Biochemist: Which surface does the nanobody cover on this Hsp20/alpha crystallin family protein from Thermoplasmata?

The target is: MKLQDIIERMEKEFEEIKQMIGIKKMPSCDIIEKEDELDILIDLPGFSKKDVELEIGEDYVRVKASRKKREGRYVISERSYSFYRSISLPYKVDADNAKAKMKNGILEITLPIKRKSGKKIKIE

The starting nanobody is: EVQLVESGGGLVQPGRSLTLSCAASGFSVTDMIMGWYRQAPGKQRELVAAIFEEIINYADSVKGRFTISRDNAKNSIYLQMNSLRPEDTALYYCAALDLDIEKMYWGQGTQVTVSS

Structure prediction before any mutation:
Amino acid sequence: MKLQDIIERMEKEFEEIKQMIGIKKMPSCDIIEKEDELDILIDLPGFSKKDVELEIGEDYVRVKASRKKREGRYVISERSYSFYRSISLPYKVDADNAKAKMKNGILEITLPIKRKSGKKIKIE
Amino acid sequence: EVQLVESGGGLVQPGRSLTLSCAASGFSVTDMIMGWYRQAPGKQRELVAAIFEEIINYADSVKGRFTISRDNAKNSIYLQMNSLRPEDTALYYCAALDLDIEKMYWGQGTQVTVSS
């Protein structure tokens, strides 16, 4: 058996269990660095803020989102009804002063960056 | 270290029942997607049942006959297999998927043989 065939089987096994639980895709995400903050944009189309659990640590963000699928016989079923993503942050952040809002199916998270400030020292 | 240890396999007659157990260590079974896979001789390993949070689901071939459950106090999952058929003969694996690091952990497997 070739190594490529083993990799394809492992990938299939990953996708099977995720699909059985209803996790079809990780949500798309941008991380934007600004002077003293990180902005994270996460695509959650069709979700409202009540459907979302957000956990923010010093160096990570974890988002879980779930909503109920409408009843009926689906002719095409391609939309995701459950999302999970864990994001490692490039800087340590001040989780206590993080802000999050949801607009137009986008979860926007603003994270103040925690950094040691240099002090200006006067030469005497 | 993550470890998964299956038990409860054996030789049974068609129509009978077995319960498989999977004891987990190194993580809480509530923190990962847990599932049972099986591999029959000469076939690819296939997913049989999965549980995560409140969600439980099954492969069509076992719906109504197999039940997955979780015991948080014992950090274990189970597979109750009723109305066993010869085609259920396989090596059954417990699996855990850590979504945070996208890594799958496997047990060693327990053999179930359904034969007259």

Structural biologist: It covers the target's helix from E13 to I21, plus strand residues R62, K64 and Y84. Every structure and binding effect here is a computed prediction, not a measurement. Numbering runs sequentially along each chain, without an antibody scheme.

Biochemist: All changes are in the nanobody, with the start as the running best. What about N57V with L97D?

Structural biologist: N57 in CDR2 hydrogen-bonds to target M20's backbone, and L97 in CDR3 lies against target I17 and K18. The pair is predicted to be deleterious. No reliable pose emerges; losing a hydrogen bond or burying a charge could be responsible.

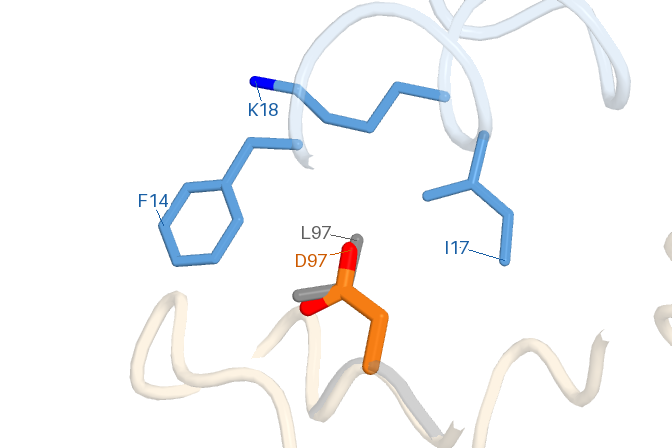
L97D overlaid on the earlier pose, with the old side chain gray, the new orange, and target F14, I17 and K18 blue. Only one of the repeated predictions is pictured each time, with dashes for its possible hydrogen bonds; the text follows the consensus of the predictions, so the two can differ.

Biochemist: And I33Q with I51L?

Structural biologist: I33 in CDR1 rests on target I17 and I21, while I51 in CDR2 grazes I21. This variant is expected to be a weaker binder. Its placement is uncertain, but glutamine may suit that hydrophobic patch poorly.

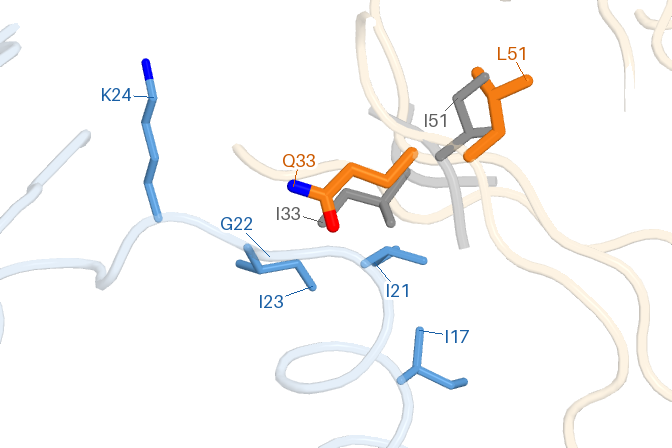
I33Q and I51L near target I17, I21 and I23.

Biochemist: What do I55D and L99F do?

Structural biologist: I55 in CDR2 touches target I21, and L99 in CDR3 meets target K18 and Y84. Together the changes are predicted to be deleterious. Without a dependable pose, I cannot separate added charge from added bulk.

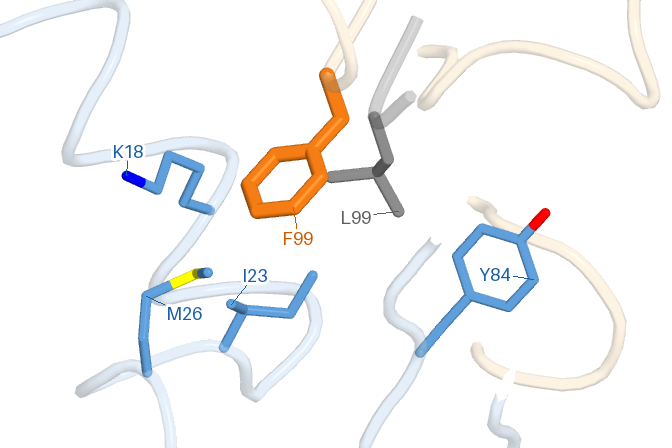
L99F among target K18, I23, M26 and Y84.

Biochemist: Suppose N57V comes with L97W?

Structural biologist: Both original residues grip the target helix, at M20 and at I17 and K18. A weaker binder is expected, with no trustworthy pose. Tryptophan may crowd the helix, though N57V could explain both variants containing it.

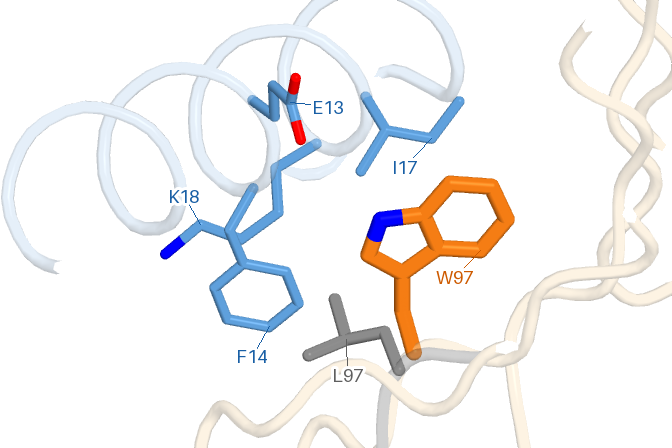
L97W beside target E13, F14, I17 and K18.

Biochemist: How about D100I alone?

Structural biologist: D100 in CDR3 forms a salt bridge with target R62 and hydrogen-bonds to target Y84. The change is predicted to be neutral. Isoleucine leans on R62 while its backbone bonds to Y84, perhaps compensating.

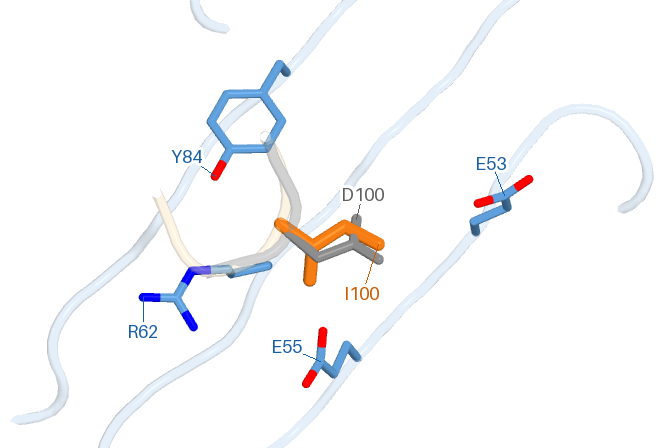
D100I near target R62 and Y84, with the old binder overlaid on the new pose.

Biochemist: And D100V?

Structural biologist: It replaces the same links to target R62 and Y84, and is also predicted to be neutral. Valine only brushes target S86, while binder F52 gains contact with Y84. The salt bridge seems dispensable.

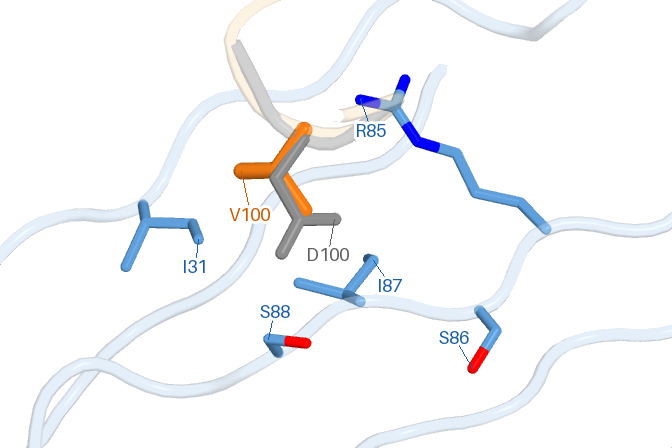
D100V near target R85 and S86, with the old binder overlaid on the new pose.

Biochemist: What of Y58W with L99F?

Structural biologist: Y58 in CDR2 skims target M20, and L99 sits against target K18 and Y84. The combination is predicted to be deleterious, leaving the pose unresolved. Both L99F variants fare worse, hinting at a poor fit, but neither isolates it.

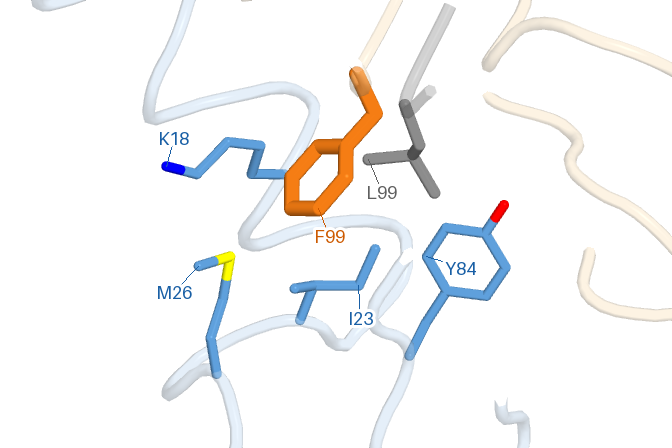
L99F beside target K18, I23, M26 and Y84.

Biochemist: What happens with A50I?

Structural biologist: A50 in CDR2 nestles among target I17, M20 and I21. The variant is expected to be a weaker binder. It cannot be placed reliably; probably the space is too tight for isoleucine.

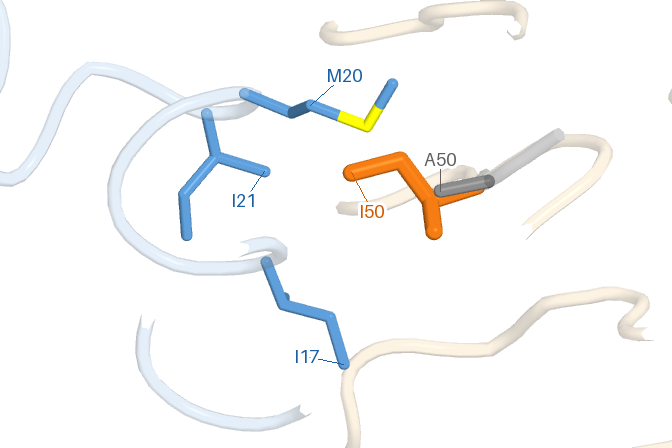
A50I facing target I17, M20 and I21.

Biochemist: And D100L?

Structural biologist: Replacing the aspartate that holds target R62 and Y84 is again predicted to be neutral, so the start remains the running best. Leucine lies against both, apparently trading polar bonds for comparable packing.

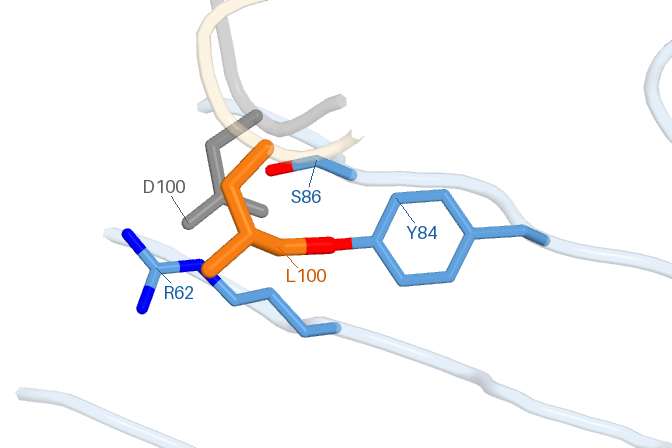
D100L with target R62, Y84 and S86.

Biochemist: What about I55Q?

Structural biologist: I55 contacts target I21. The change is predicted to be beneficial and enters the running best. Glutamine keeps that contact, reaches target Y81, and hydrogen-bonds to target S66 and the backbones of R67 and Y81. Binder I33 gains target K18, while binder A50 loses I21. The amide probably helps by linking helix and strand surfaces.

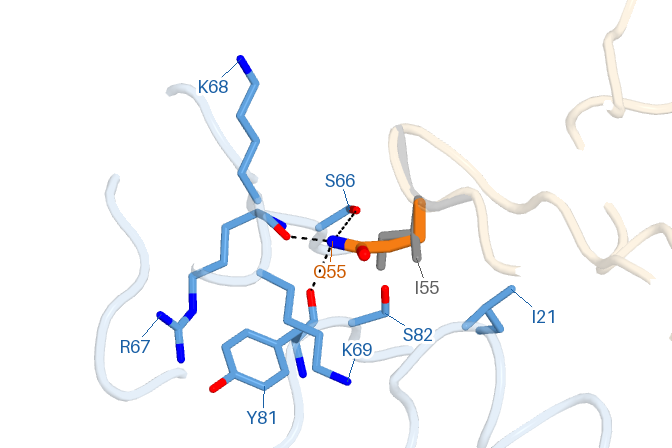
I55Q near target I21, S66, R67 and Y81, with the old binder overlaid on the new pose.

Biochemist: On that background, D31Y with F52W?

Structural biologist: D31 in CDR1 grazes target K64, and F52 touches target I21 and I23. This variant is expected to be a stronger binder, and both changes stay. Tryptophan adds target K64, S82 and Y84, whereas tyrosine only brushes target R62 and K64. The larger ring at 52 is the likelier contributor, though the pair cannot prove it.

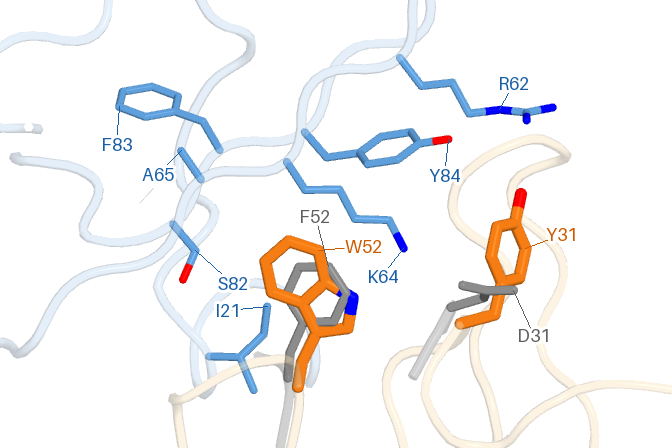
F52W and D31Y with target I21, R62, K64, S82 and Y84.

Biochemist: Then Y31E with Y58S?

Structural biologist: Y31 scarcely reaches target R62 and K64, and Y58 skims target M20. The pair is predicted to be beneficial, giving a new running best. E31 has no stable partner and S58 still only skims M20, so contacts do not explain the gain.

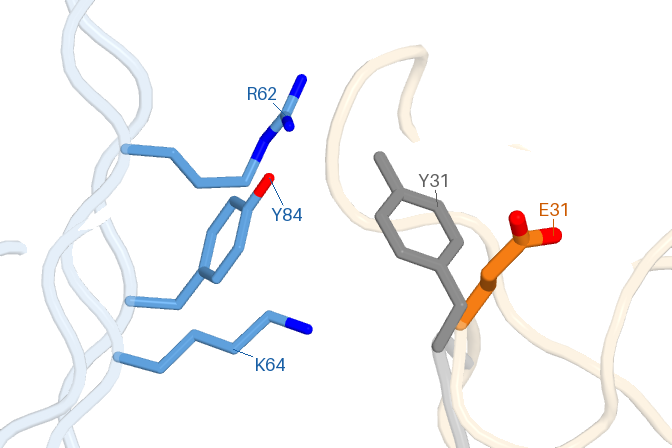
Y31E near target R62, K64 and Y84.

Biochemist: How does L99G fare?

Structural biologist: L99 rests against target K18 and Y84. The change is predicted to be strongly deleterious, with no credible pose. Glycine removes the side chain and may also loosen CDR3.

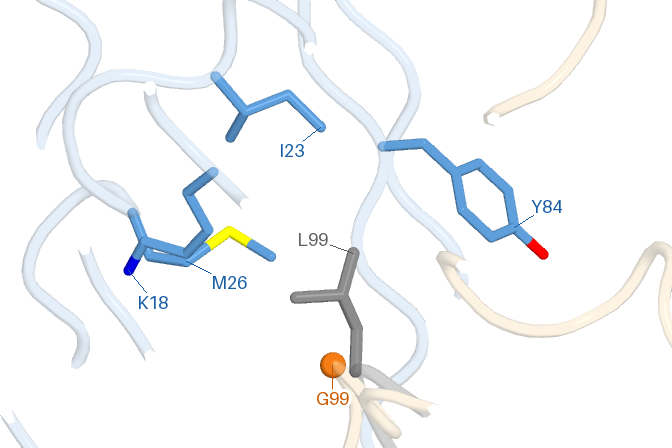
L99G among target K18, I23, M26 and Y84.

Biochemist: And Q55R with D100V?

Structural biologist: Q55 touches target I21 and Y81 and bonds to S66 and R67's backbone; D100 holds target R62 and Y84. A much weaker binder is expected. Arginine retains only I21, bonding to its backbone, while valine still contacts R62 and Y84. Since D100V is neutral in the starting design, losing glutamine's network is the likelier cause.

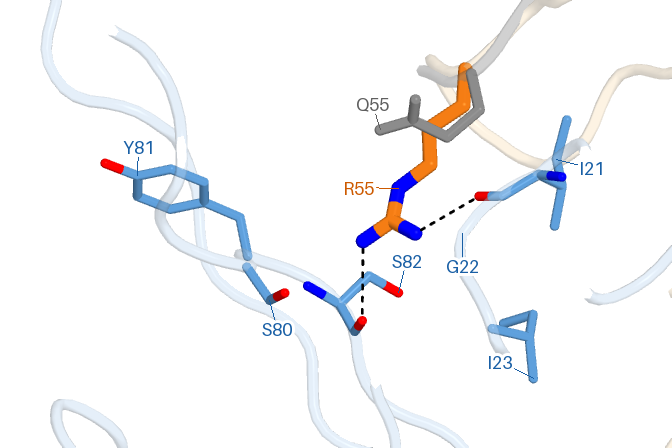
Q55R near target I21 and Y81, with the old binder overlaid on the new pose.

Biochemist: What about E54D?

Structural biologist: E54 in CDR2 hydrogen-bonds to target S66. Shortening it is predicted to be neutral, and E54 stays. Aspartate hardly reaches S66, suggesting this bond contributes little.

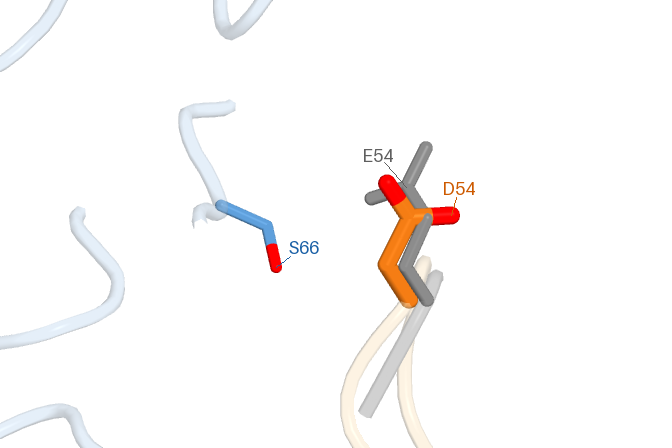
E54D beside target S66.

Biochemist: And L97I with E102D?

Structural biologist: L97 contacts target F14, I17 and K18, and E102 in CDR3 also meets F14. The pair is predicted to be neutral and is not kept. Isoleucine loses K18, aspartate retains F14, and binder M104 gains target E13 and F14, plausibly balancing the loss.

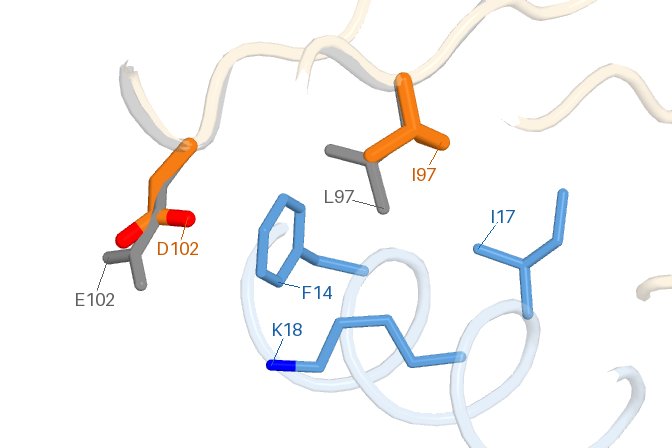
L97I and E102D with target F14, I17 and K18.

Biochemist: What do W52M and E54H do?

Structural biologist: W52 spans target I21, I23, K64, S82 and Y84, while E54 bonds to target S66. The variant is predicted to be strongly deleterious. Methionine keeps only I21 and I23, and histidine grazes S66. New contacts, from binder T30's backbone to K64 and binder A50 to I21, apparently cannot replace the lost strand coverage.

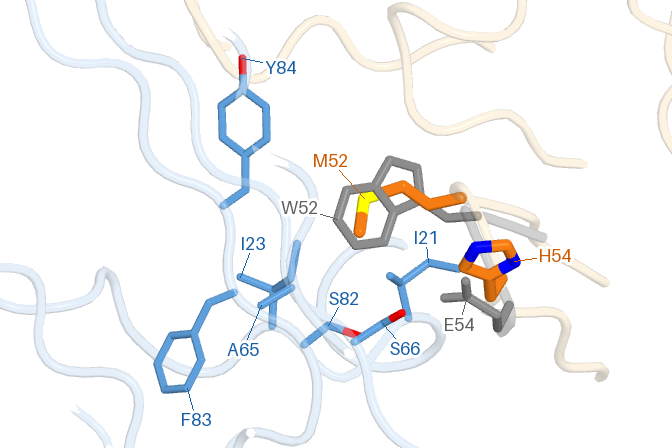
W52M and E54H near target I21, I23, S66, S82 and Y84.

Biochemist: How about N57F with S58F?

Structural biologist: N57 bonds to target M20's backbone, and S58 lightly touches M20. This is expected to be a far weaker binder. Its pose is unsettled; the missing amide or crowding by the rings could be why.

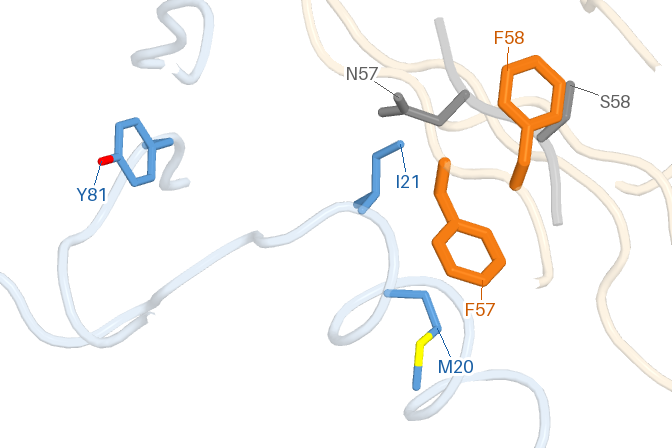
N57F and S58F near target M20, I21 and Y81.

Biochemist: And W52F alone?

Structural biologist: W52 links target I21 and I23 with K64, S82 and Y84. Reverting it is predicted to be strongly deleterious. Phenylalanine holds only I21, supporting the idea that tryptophan's reach onto the strands matters.

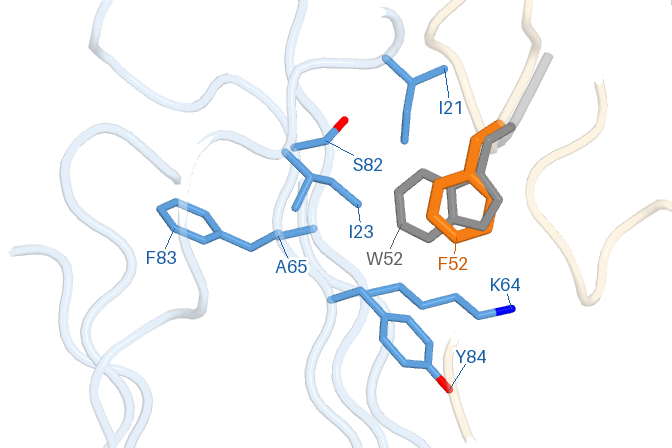
W52F with target I21, I23, K64, S82 and Y84.

Biochemist: Which design is best overall?

Structural biologist: The one carrying D31E, F52W, I55Q and Y58S, which is expected to be a much stronger binder than the start.

Its sequence is: EVQLVESGGGLVQPGRSLTLSCAASGFSVTEMIMGWYRQAPGKQRELVAAIWEEQINSADSVKGRFTISRDNAKNSIYLQMNSLRPEDTALYYCAALDLDIEKMYWGQGTQVTVSS

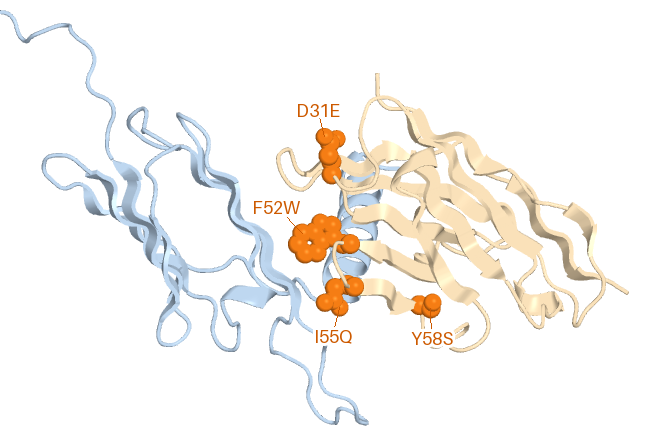
The final complex, target pale blue and binder pale orange, with side chains differing from the start as orange spheres.

Biochemist: So what does this target want from a binder?

Structural biologist: The predictions favor hydrophobic cover over its helix, extended onto its strands. The clearest preferences in the binder are a broad tryptophan at 52, a hydrogen-bonding glutamine at 55, a small residue at 50, and leucine at 99. Binder I33, N57 and L97 line the helix, though their evidence comes only from paired changes. Framework Y37, R45, L47 and W106 also contact it but are untested.

Binder position 100 tolerates aspartate or branched hydrophobics, and 54, 97 and 102 accept conservative changes. The predictions disfavor shrinking 52, enlarging 50 or stripping 99 to glycine and, less certainly, charge at 55, polar residues against target I17, or losing the amide at 57.